Researcher: How does the starting antibody Fv sit on its target, the double-stranded RNA-binding domain of Drosophila Adar?

Target: QPKNTVAMLNELRHGLIYKLESQTGPVHAPLFTISVEVDGQKYLGQGRSKKVARIEAAATALRSFIQ

Starting design: VH: EVQLVESGGGLVQPGGSLRLSCAASGFTFSKYDMNWVRQAPGKGLEWVGEIESEADDSTTHYAESVKGRFTISRDDSKNSLYLQMNSLKTEDTAVYYCAREIDYAQDSSGEGFGLDPWGQGTTVTVSS VL: DIVMTQTPLSLSVTPGQPASISCKSSQSLLYDPNNYFLNWVLQKPGQSPQRLIYEGSNRVSGVPDRFSGSGSGTDFTLKISRVEAEDVGVYYCMQNRDHATFGQGTKLEIK

In silico complex, binder last:
Amino acid sequence: QPKNTVAMLNELRHGLIYKLESQTGPVHAPLFTISVEVDGQKYLGQGRSKKVARIEAAATALRSFIQ
Amino acid sequence: EVQLVESGGGLVQPGGSLRLSCAASGFTFSKYDMNWVRQAPGKGLEWVGEIESEADDSTTHYAESVKGRFTISRDDSKNSLYLQMNSLKTEDTAVYYCAREIDYAQDSSGEGFGLDPWGQGTTVTVSS
Amino acid sequence: DIVMTQTPLSLSVTPGQPASISCKSSQSLLYDPNNYFLNWVLQKPGQSPQRLIYEGSNRVSGVPDRFSGSGSGTDFTLKISRVEAEDVGVYYCMQNRDHATFGQGTKLEIK
């Protein structure tokens, strides 16, 4: 089974820190925005849970390694 | 070795209060969301609440059945998780477990998302 | 809350025979291709719960390969290819896309 996006990013860069930037939308359907900083660059991800938002932030960052 | 050890359970009358503790060791406690899960006698597992990591401002969330009566807190300097239970009811009778939430972004072990490990549990009995 | 529904609730198995447990969620647990917010947890008699399967199909380190998880979306299955005496206990499916919720549990017994 393929590794999830966060696992792939962690193999490329060690010690990454994810930060909750905002929580918007109604209480029963929140939208989370999380950032990860890689090599001095901030990448954002959004999701209906913090876990999904972190996965999306990692995906955005991983895309920068591919071009 | 990653360990969680609960304590503070006991017998209490309806309307009473009790404070549970969970001592953590073997990992960087402040990086993890922590959960309380309970199991009534002969019943299944029921989530009670959670407290998020320091990075997520230690925000708490509760099951509707305990909201307003239970308070979760943490002391990251002591690697300790707490559950303050007030206005206890007979239906709160259960074994209470603490459990570490695995978040792959914060844990390089590669074992996904879930609750691991669980403590051994501490028994709370609410009876007149 | 995401509702988790397990079947069967009780299972009695002759040693060496297979066992299969079904779990259905009220919402999709998918979070990236082929990975799910779905765990299987075993509670052996007199013990606390322990995690067996994560992401729907991945075994936790140290879990025997006779345990396998499968499924997608909202439908998940735990299989034990050859049940052994040490497998006795209550099996729970669990999701944590949001806060954790659990199936009712399936009690596995040896007959």
């Amino acid at each position: 089974q393929p590794k999830n996006t966060v696992a792939m990013l962690n193999e490329l860069r060690h010690g990454l820190i994810y930060k909750l930037e905002s929580q918007t939308g109604p209480v029963h359907a929140p939208l989370f925005t999380i950032s990860v900083e890689v090599d001095g660059q901030k990448y954002l991800g959004q999701g209906r849970s913090k876990k999904v938002a972190r996965i999306e932030a990692a995906a955005t960052a991983l895309r920068s390694f591919i071009q | 070795e990653v360990q969680l050890v609960e304590s503070g359970g006991g017998l209490v009358q309806p309307g009473g209060s009790l404070r549970l503790s969970c001592a953590a060791s073997g990992f960087t406690f402040s990086k993890y969301d922590m959960n309380w899960v309970r199991q009534a006698p002969g019943k299944g597992l029921e989530w009670v609440g959670e407290i998020e990591s320091e990075a997520d401002d230690s925000t708490t969330h509760y099951a509707e059945s305990v909201k307003g009566r239970f308070t979760i807190s943490r002391d990251d300097s002591k690697n300790s998780l707490y559950l303050q239970m007030n206005s206890l009811k007979t239906e709160d009778t259960a074994v209470y477990y603490c459990a570490r939430e695995i978040d792959y972004a914060q844990d390089s072990s590669g074992e996904g998302f879930g609750l691991d490990p669980w403590g051994q549990g501490t028994t709370v009995t609410v009876s007149s | 809350d995401i509702v988790m529904t397990q079947t069967p609730l009780s299972l009695s198995v002759t040693p060496g025979q297979p066992a299969s447990i079904s779990c259905k969620s009220s919402q999709s647990l998918l979070y990236d291709p082929n990975n799910y917010f779905l765990n299987w947890v075993l509670q052996k008699p007199g013990q606390s719960p322990q995690r067996l399967i994560y992401e729907g199909s991945n075994r936790v380190s140290g879990v025997p390969d006779r345990f396998s998880g499968s499924g997608s979306g909202t439908d998940f299955t735990l299989k034990i290819s050859r049940v052994e005496a040490e497998d006795v206990g209550v099996y729970y499916c669990m999701q944590n896309r949001d806060h954790a919720t659990f199936g009712q549990g399936t009690k596995l017994e040896i007959k």

Modeller: Heavy-chain E52 and E101 form salt bridges with target K50 and K51 respectively, while heavy-chain D56 and D103 pair with target R54. Heavy-chain F113 and light-chain Y31 and F37 lie against that same helix. Heavy-chain Y104 and A105 reach target A7 and Y18, and the light chain hydrogen-bonds to the target's N-terminal stretch.

Numbering is sequential along each chain. All structures and binding effects here are computed predictions rather than measurements.

Researcher: Light-chain Y31, in CDR-L1, rests against target N4 and I55. Say we introduce Y31F. Gain, loss, or no real change in binding?

Modeller: A slight predicted gain, making this mutant the reference, our running best. The ring keeps both partners, while light-chain N35 and F37 add packing against target N4 and I55 respectively. The hydroxyl appears dispensable.

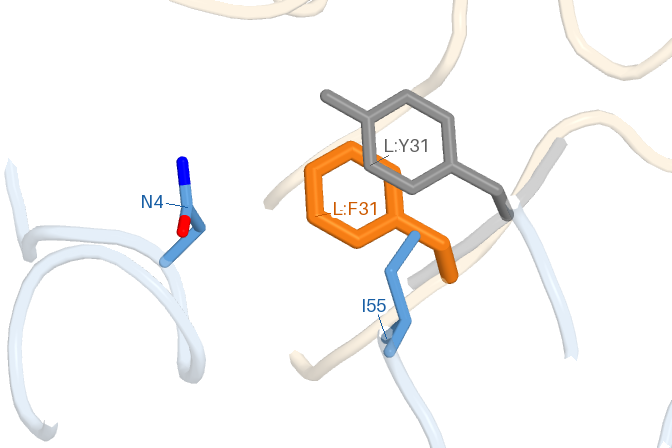
Light-chain Y31F beside target N4 and I55, with the old side chain gray, the new one orange and target residues blue. The close-ups each come from a single predicted structure, whose polar contacts are dashed; a bond that most other predictions lack is treated as absent in the text.

Researcher: Heavy-chain S58 has no stable target contact, and Q106 grazes target R54. Does heavy-chain S58Y+Q106V enhance affinity over the reference?

Modeller: No, predicted affinity is comparable, so the reference stays. Neither new side chain settles on the target, which may explain why their nonpolar surface adds nothing.

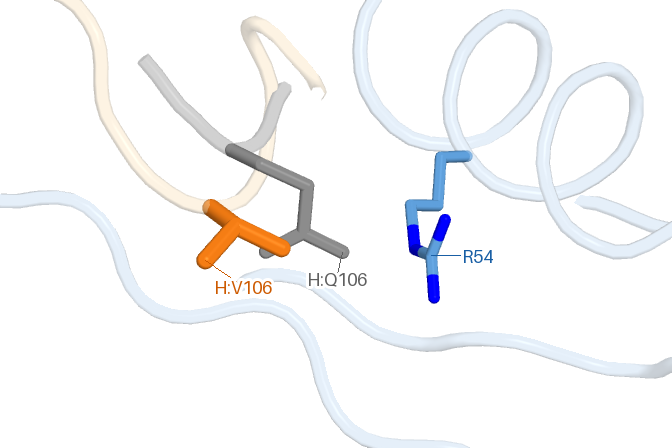
Heavy-chain Q106V beside target R54.

Researcher: Light-chain N35 leans on target N4, while light-chain N34 now lacks a regular partner. Is light-chain N34L+N35D likely to reinforce the interaction?

Modeller: No, it is predicted to undermine it, and the pair is dropped. No reliable pose emerges, so contacts cannot explain the loss.

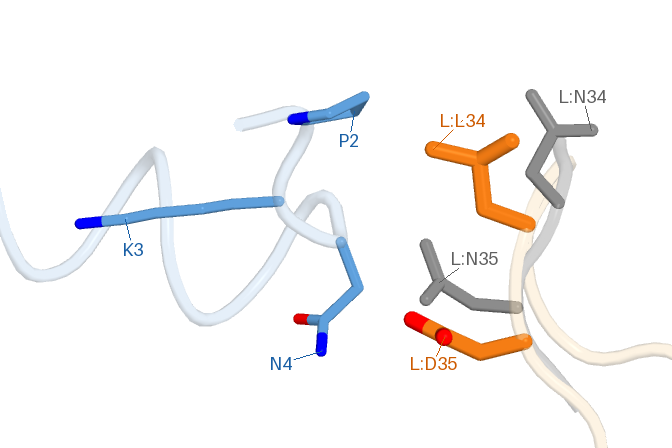
Light-chain N34L+N35D near target P2, K3 and N4.

Researcher: Light-chain F31 touches target N4 and I55. With F31W, does binding rise, fall or hold?

Modeller: It is predicted to hold, and F31 stays. Tryptophan keeps the same partners while contacts elsewhere come and go, suggesting that a larger ring fits without offering more.

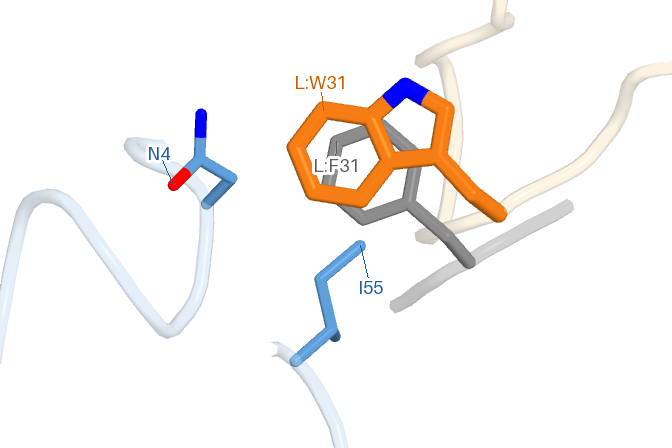
Light-chain F31W beside target N4 and I55.

Researcher: Heavy-chain A105, in CDR-H3, sits against target Y18 and R54, and the backbone of light-chain N96 hydrogen-bonds to target K51. Does heavy-chain A105M + light-chain N96Y show enhanced affinity?

Modeller: No, predicted affinity is diminished, and the reference stands. The mutant cannot be placed with confidence, and either change could be responsible.

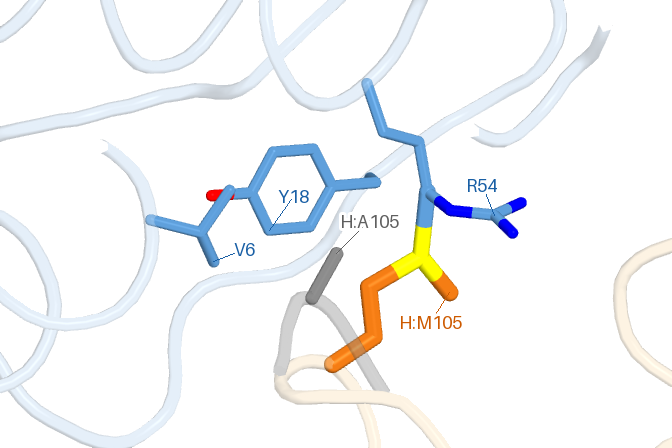
Heavy-chain A105M near target V6, Y18 and R54.

Researcher: Heavy-chain Q106 skims target R54, and heavy-chain S108 touches target N10. Would Q106D+S108Y reinforce the interaction?

Modeller: No, the prediction leaves it as is, and neither is kept. Heavy-chain D106 reaches target G15 and hydrogen-bonds to the target L16 backbone, but the tyrosine finds no partner. Both salt bridges to target R54 disappear, perhaps cancelling the gains.

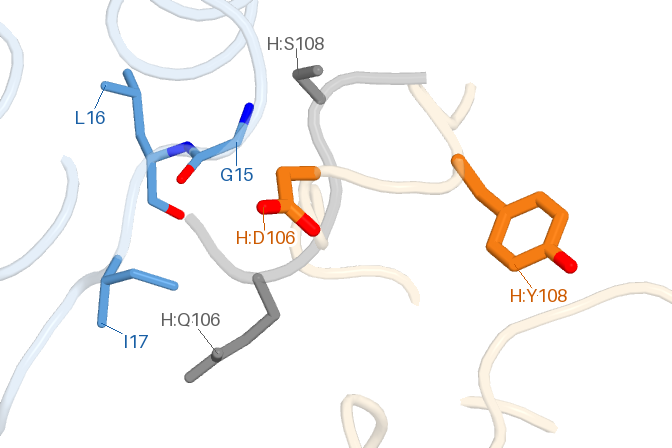
Heavy-chain Q106D+S108Y near target G15, L16 and I17, with the old binder laid onto the new pose.

Researcher: Say we make heavy-chain D103Q+S108P, replacing a salt-bridge partner of target R54 and the serine against target N10. Gain, loss, or neither?

Modeller: No real change is predicted, so the reference remains. Glutamine only brushes target R54, and proline makes no lasting contact. That salt bridge seems expendable, though new contacts, including heavy-chain D56 with target K50, may compensate.

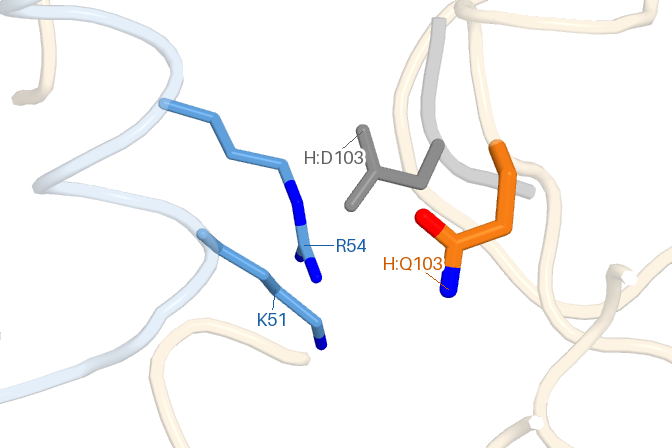
Heavy-chain D103Q beside target K51 and R54.

Researcher: Light-chain F31Y+N34G restores tyrosine where the ring meets target N4 and I55, and removes an unengaged side chain. Is affinity enhanced?

Modeller: No, it is modelled as comparable, and neither change is adopted. Tyrosine keeps both contacts and glycine makes none. Any preference for phenylalanine here looks small.

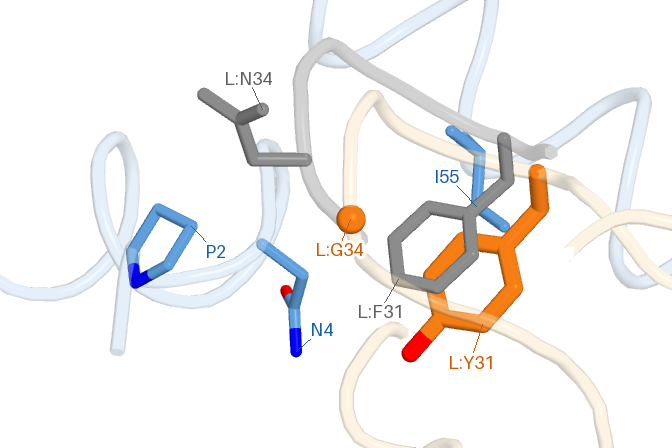
Light-chain F31Y+N34G near target P2, N4 and I55.

Researcher: Heavy-chain A105 contacts target Y18 and R54, while light-chain P33 has no consistent partner. Is heavy-chain A105F + light-chain P33I likely to reinforce binding?

Modeller: Yes, the predicted gain is large, and this becomes the reference. Heavy-chain F105 spans target V6, Y18, R54 and I55, although heavy-chain D103 loses its salt bridge. The ring plausibly fills a largely nonpolar patch where two helices meet a strand. Light-chain I33 stays unengaged, but neither change appears alone, so the credit belongs to the pair.

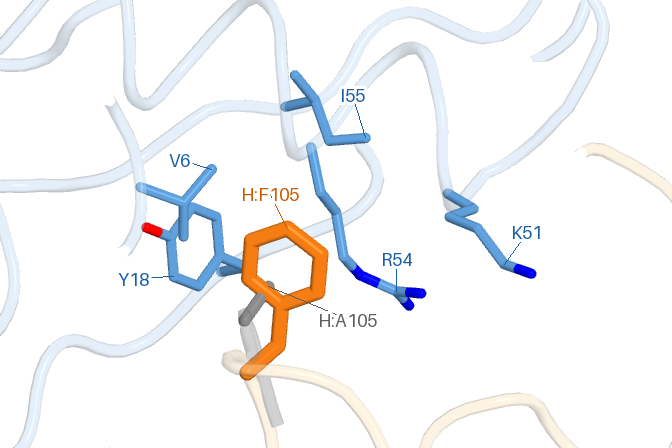
Heavy-chain A105F among target V6, Y18, K51, R54 and I55.

Researcher: Heavy-chain I102 makes no sustained target contact. Say we introduce I102L. Gain, loss, or no real change?

Modeller: A predicted loss, so isoleucine stays. Leucine is also unengaged, and the few added light-chain contacts do not explain the result. Isoleucine's branching may help shape CDR-H3.

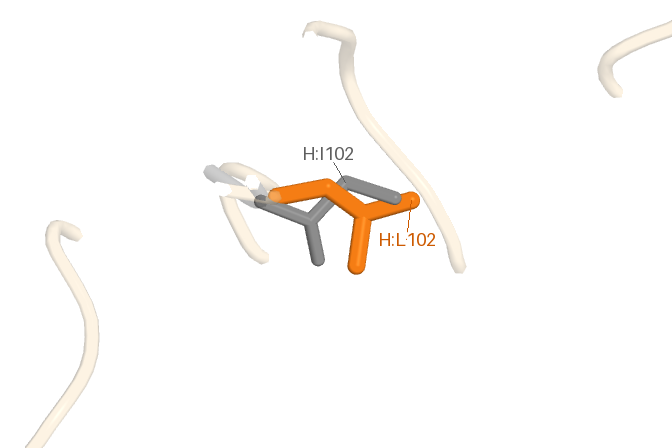
Heavy-chain I102L, with no target residue close enough to draw.

Researcher: Neither heavy-chain D33, in CDR-H1, nor light-chain L30, in CDR-L1, holds a target contact. Does heavy-chain D33Y + light-chain L30Q enhance affinity?

Modeller: Yes, predicted affinity is enhanced, giving a new reference. The tyrosine just reaches target K50 and R54, and the glutamine finds no partner. Such light contact does not readily explain the gain or show which change matters.

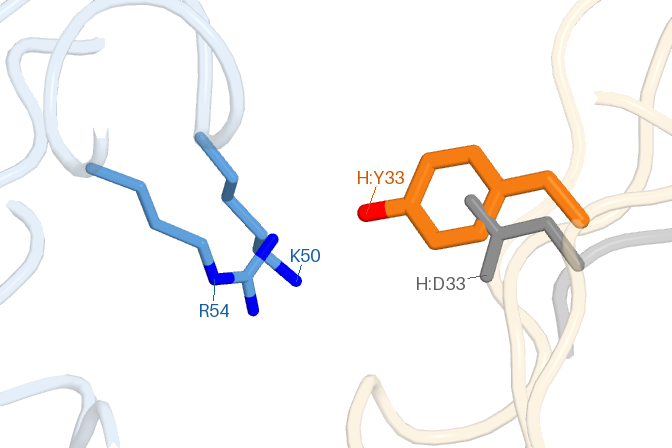
Heavy-chain D33Y beside target K50 and R54.

Researcher: Heavy-chain S108 rests on target N10, and light-chain R97, in CDR-L3, grazes target S49 and K51. Would heavy-chain S108P + light-chain R97M reinforce the interaction?

Modeller: No, it is expected to weaken it, and both are discarded. The replacements keep those contacts, but light-chain E55 loses its hydrogen bond to target N4. The same proline appears in an earlier neutral pair, so methionine or the altered surroundings may be responsible.

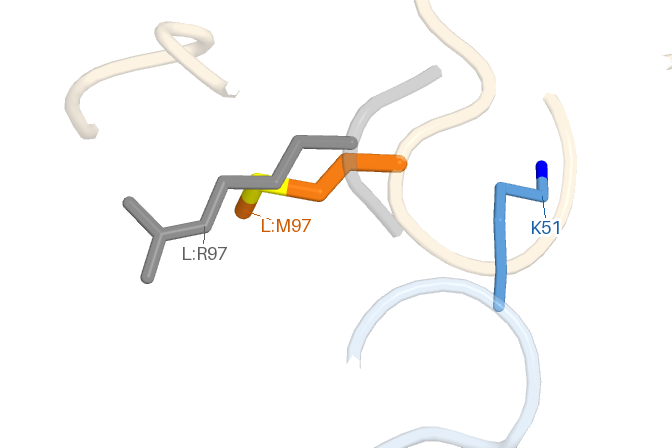
Light-chain R97M beside target K51.

Researcher: Heavy-chain F105 covers target V6, Y18, R54 and I55, and light-chain F37 meets target K51 and I55. With heavy-chain F105L + light-chain F37L, is there a gain, a loss, or neither?

Modeller: A predicted loss, so both rings stay. The pose shifts: heavy-chain L105 trades target V6 for A58, light-chain L37 loses target K51, and heavy-chain Y104 loses its hydrogen bonds to target N4 and N10. Broad, flat rings may seat the binder better than leucines.

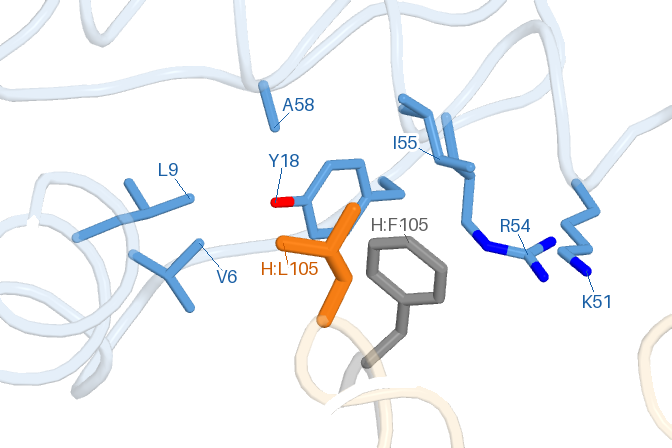
Heavy-chain F105L among target V6, Y18, R54, I55 and A58.

Researcher: Heavy-chain F113 lies against target K51 and I55. Light-chain D32 touches target N4 and hydrogen-bonds to the backbone and side chain of target T5. Does heavy-chain F113W + light-chain D32Y enhance affinity?

Modeller: No, predicted affinity is greatly diminished, and the reference stands. Tryptophan keeps both partners, while the tyrosine lies against target T5 and A59 without those hydrogen bonds. Heavy-chain Y104 loses its hydrogen bonds too. Aspartate suits the exposed backbone amides at a helix's start, so removing it may be costly, though tryptophan's bulk could also contribute.

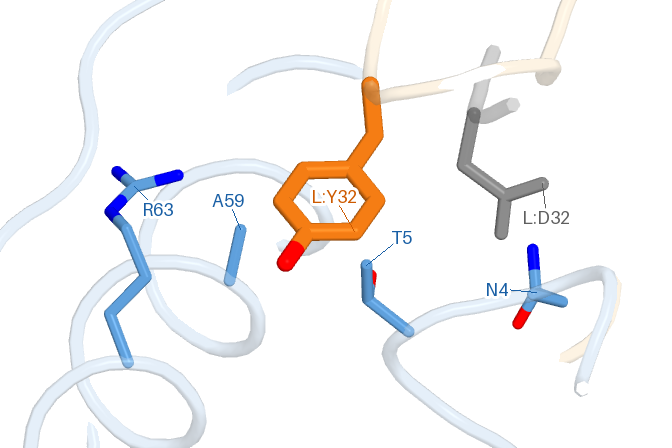
Light-chain D32Y near target N4, T5, A59 and R63.

Researcher: Which design is best overall?

Modeller: The one carrying heavy-chain D33Y+A105F and light-chain L30Q+Y31F+P33I. It is predicted to bind far better than the start, with moderate confidence in its interface.

Final design: VH: EVQLVESGGGLVQPGGSLRLSCAASGFTFSKYYMNWVRQAPGKGLEWVGEIESEADDSTTHYAESVKGRFTISRDDSKNSLYLQMNSLKTEDTAVYYCAREIDYFQDSSGEGFGLDPWGQGTTVTVSS VL: DIVMTQTPLSLSVTPGQPASISCKSSQSLQFDINNYFLNWVLQKPGQSPQRLIYEGSNRVSGVPDRFSGSGSGTDFTLKISRVEAEDVGVYYCMQNRDHATFGQGTKLEIK

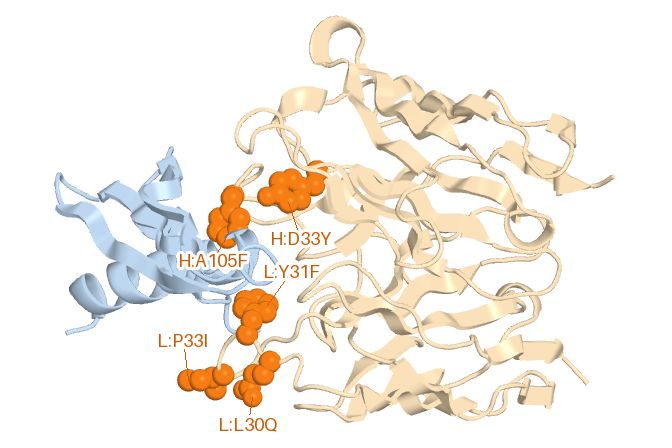
The final complex, with the target pale blue, the binder pale orange and side chains that differ from the start as orange spheres.

Researcher: What does this target want from a binder?

Modeller: The predictions favor aromatic packing bordered by acidic and polar groups. Phenylalanines at heavy-chain 105 and 113 and light-chain 31 and 37 surround target I55, while heavy-chain Y104 covers target N4, V6 and A7. Heavy-chain E52, E101 and D56 pair with target K50, K51 and R54, and light-chain D32 and E55 hydrogen-bond to target T5 and N4.

They also favor keeping heavy-chain I102 and the heavy-chain Y33, light-chain Q30 pair, despite little direct contact. They disfavor shrinking heavy-chain F105 and light-chain F37 together, or enlarging heavy-chain F113 and light-chain D32 together. Replacing light-chain N35, N96 or R97 also deserves caution, though that evidence comes only from paired changes.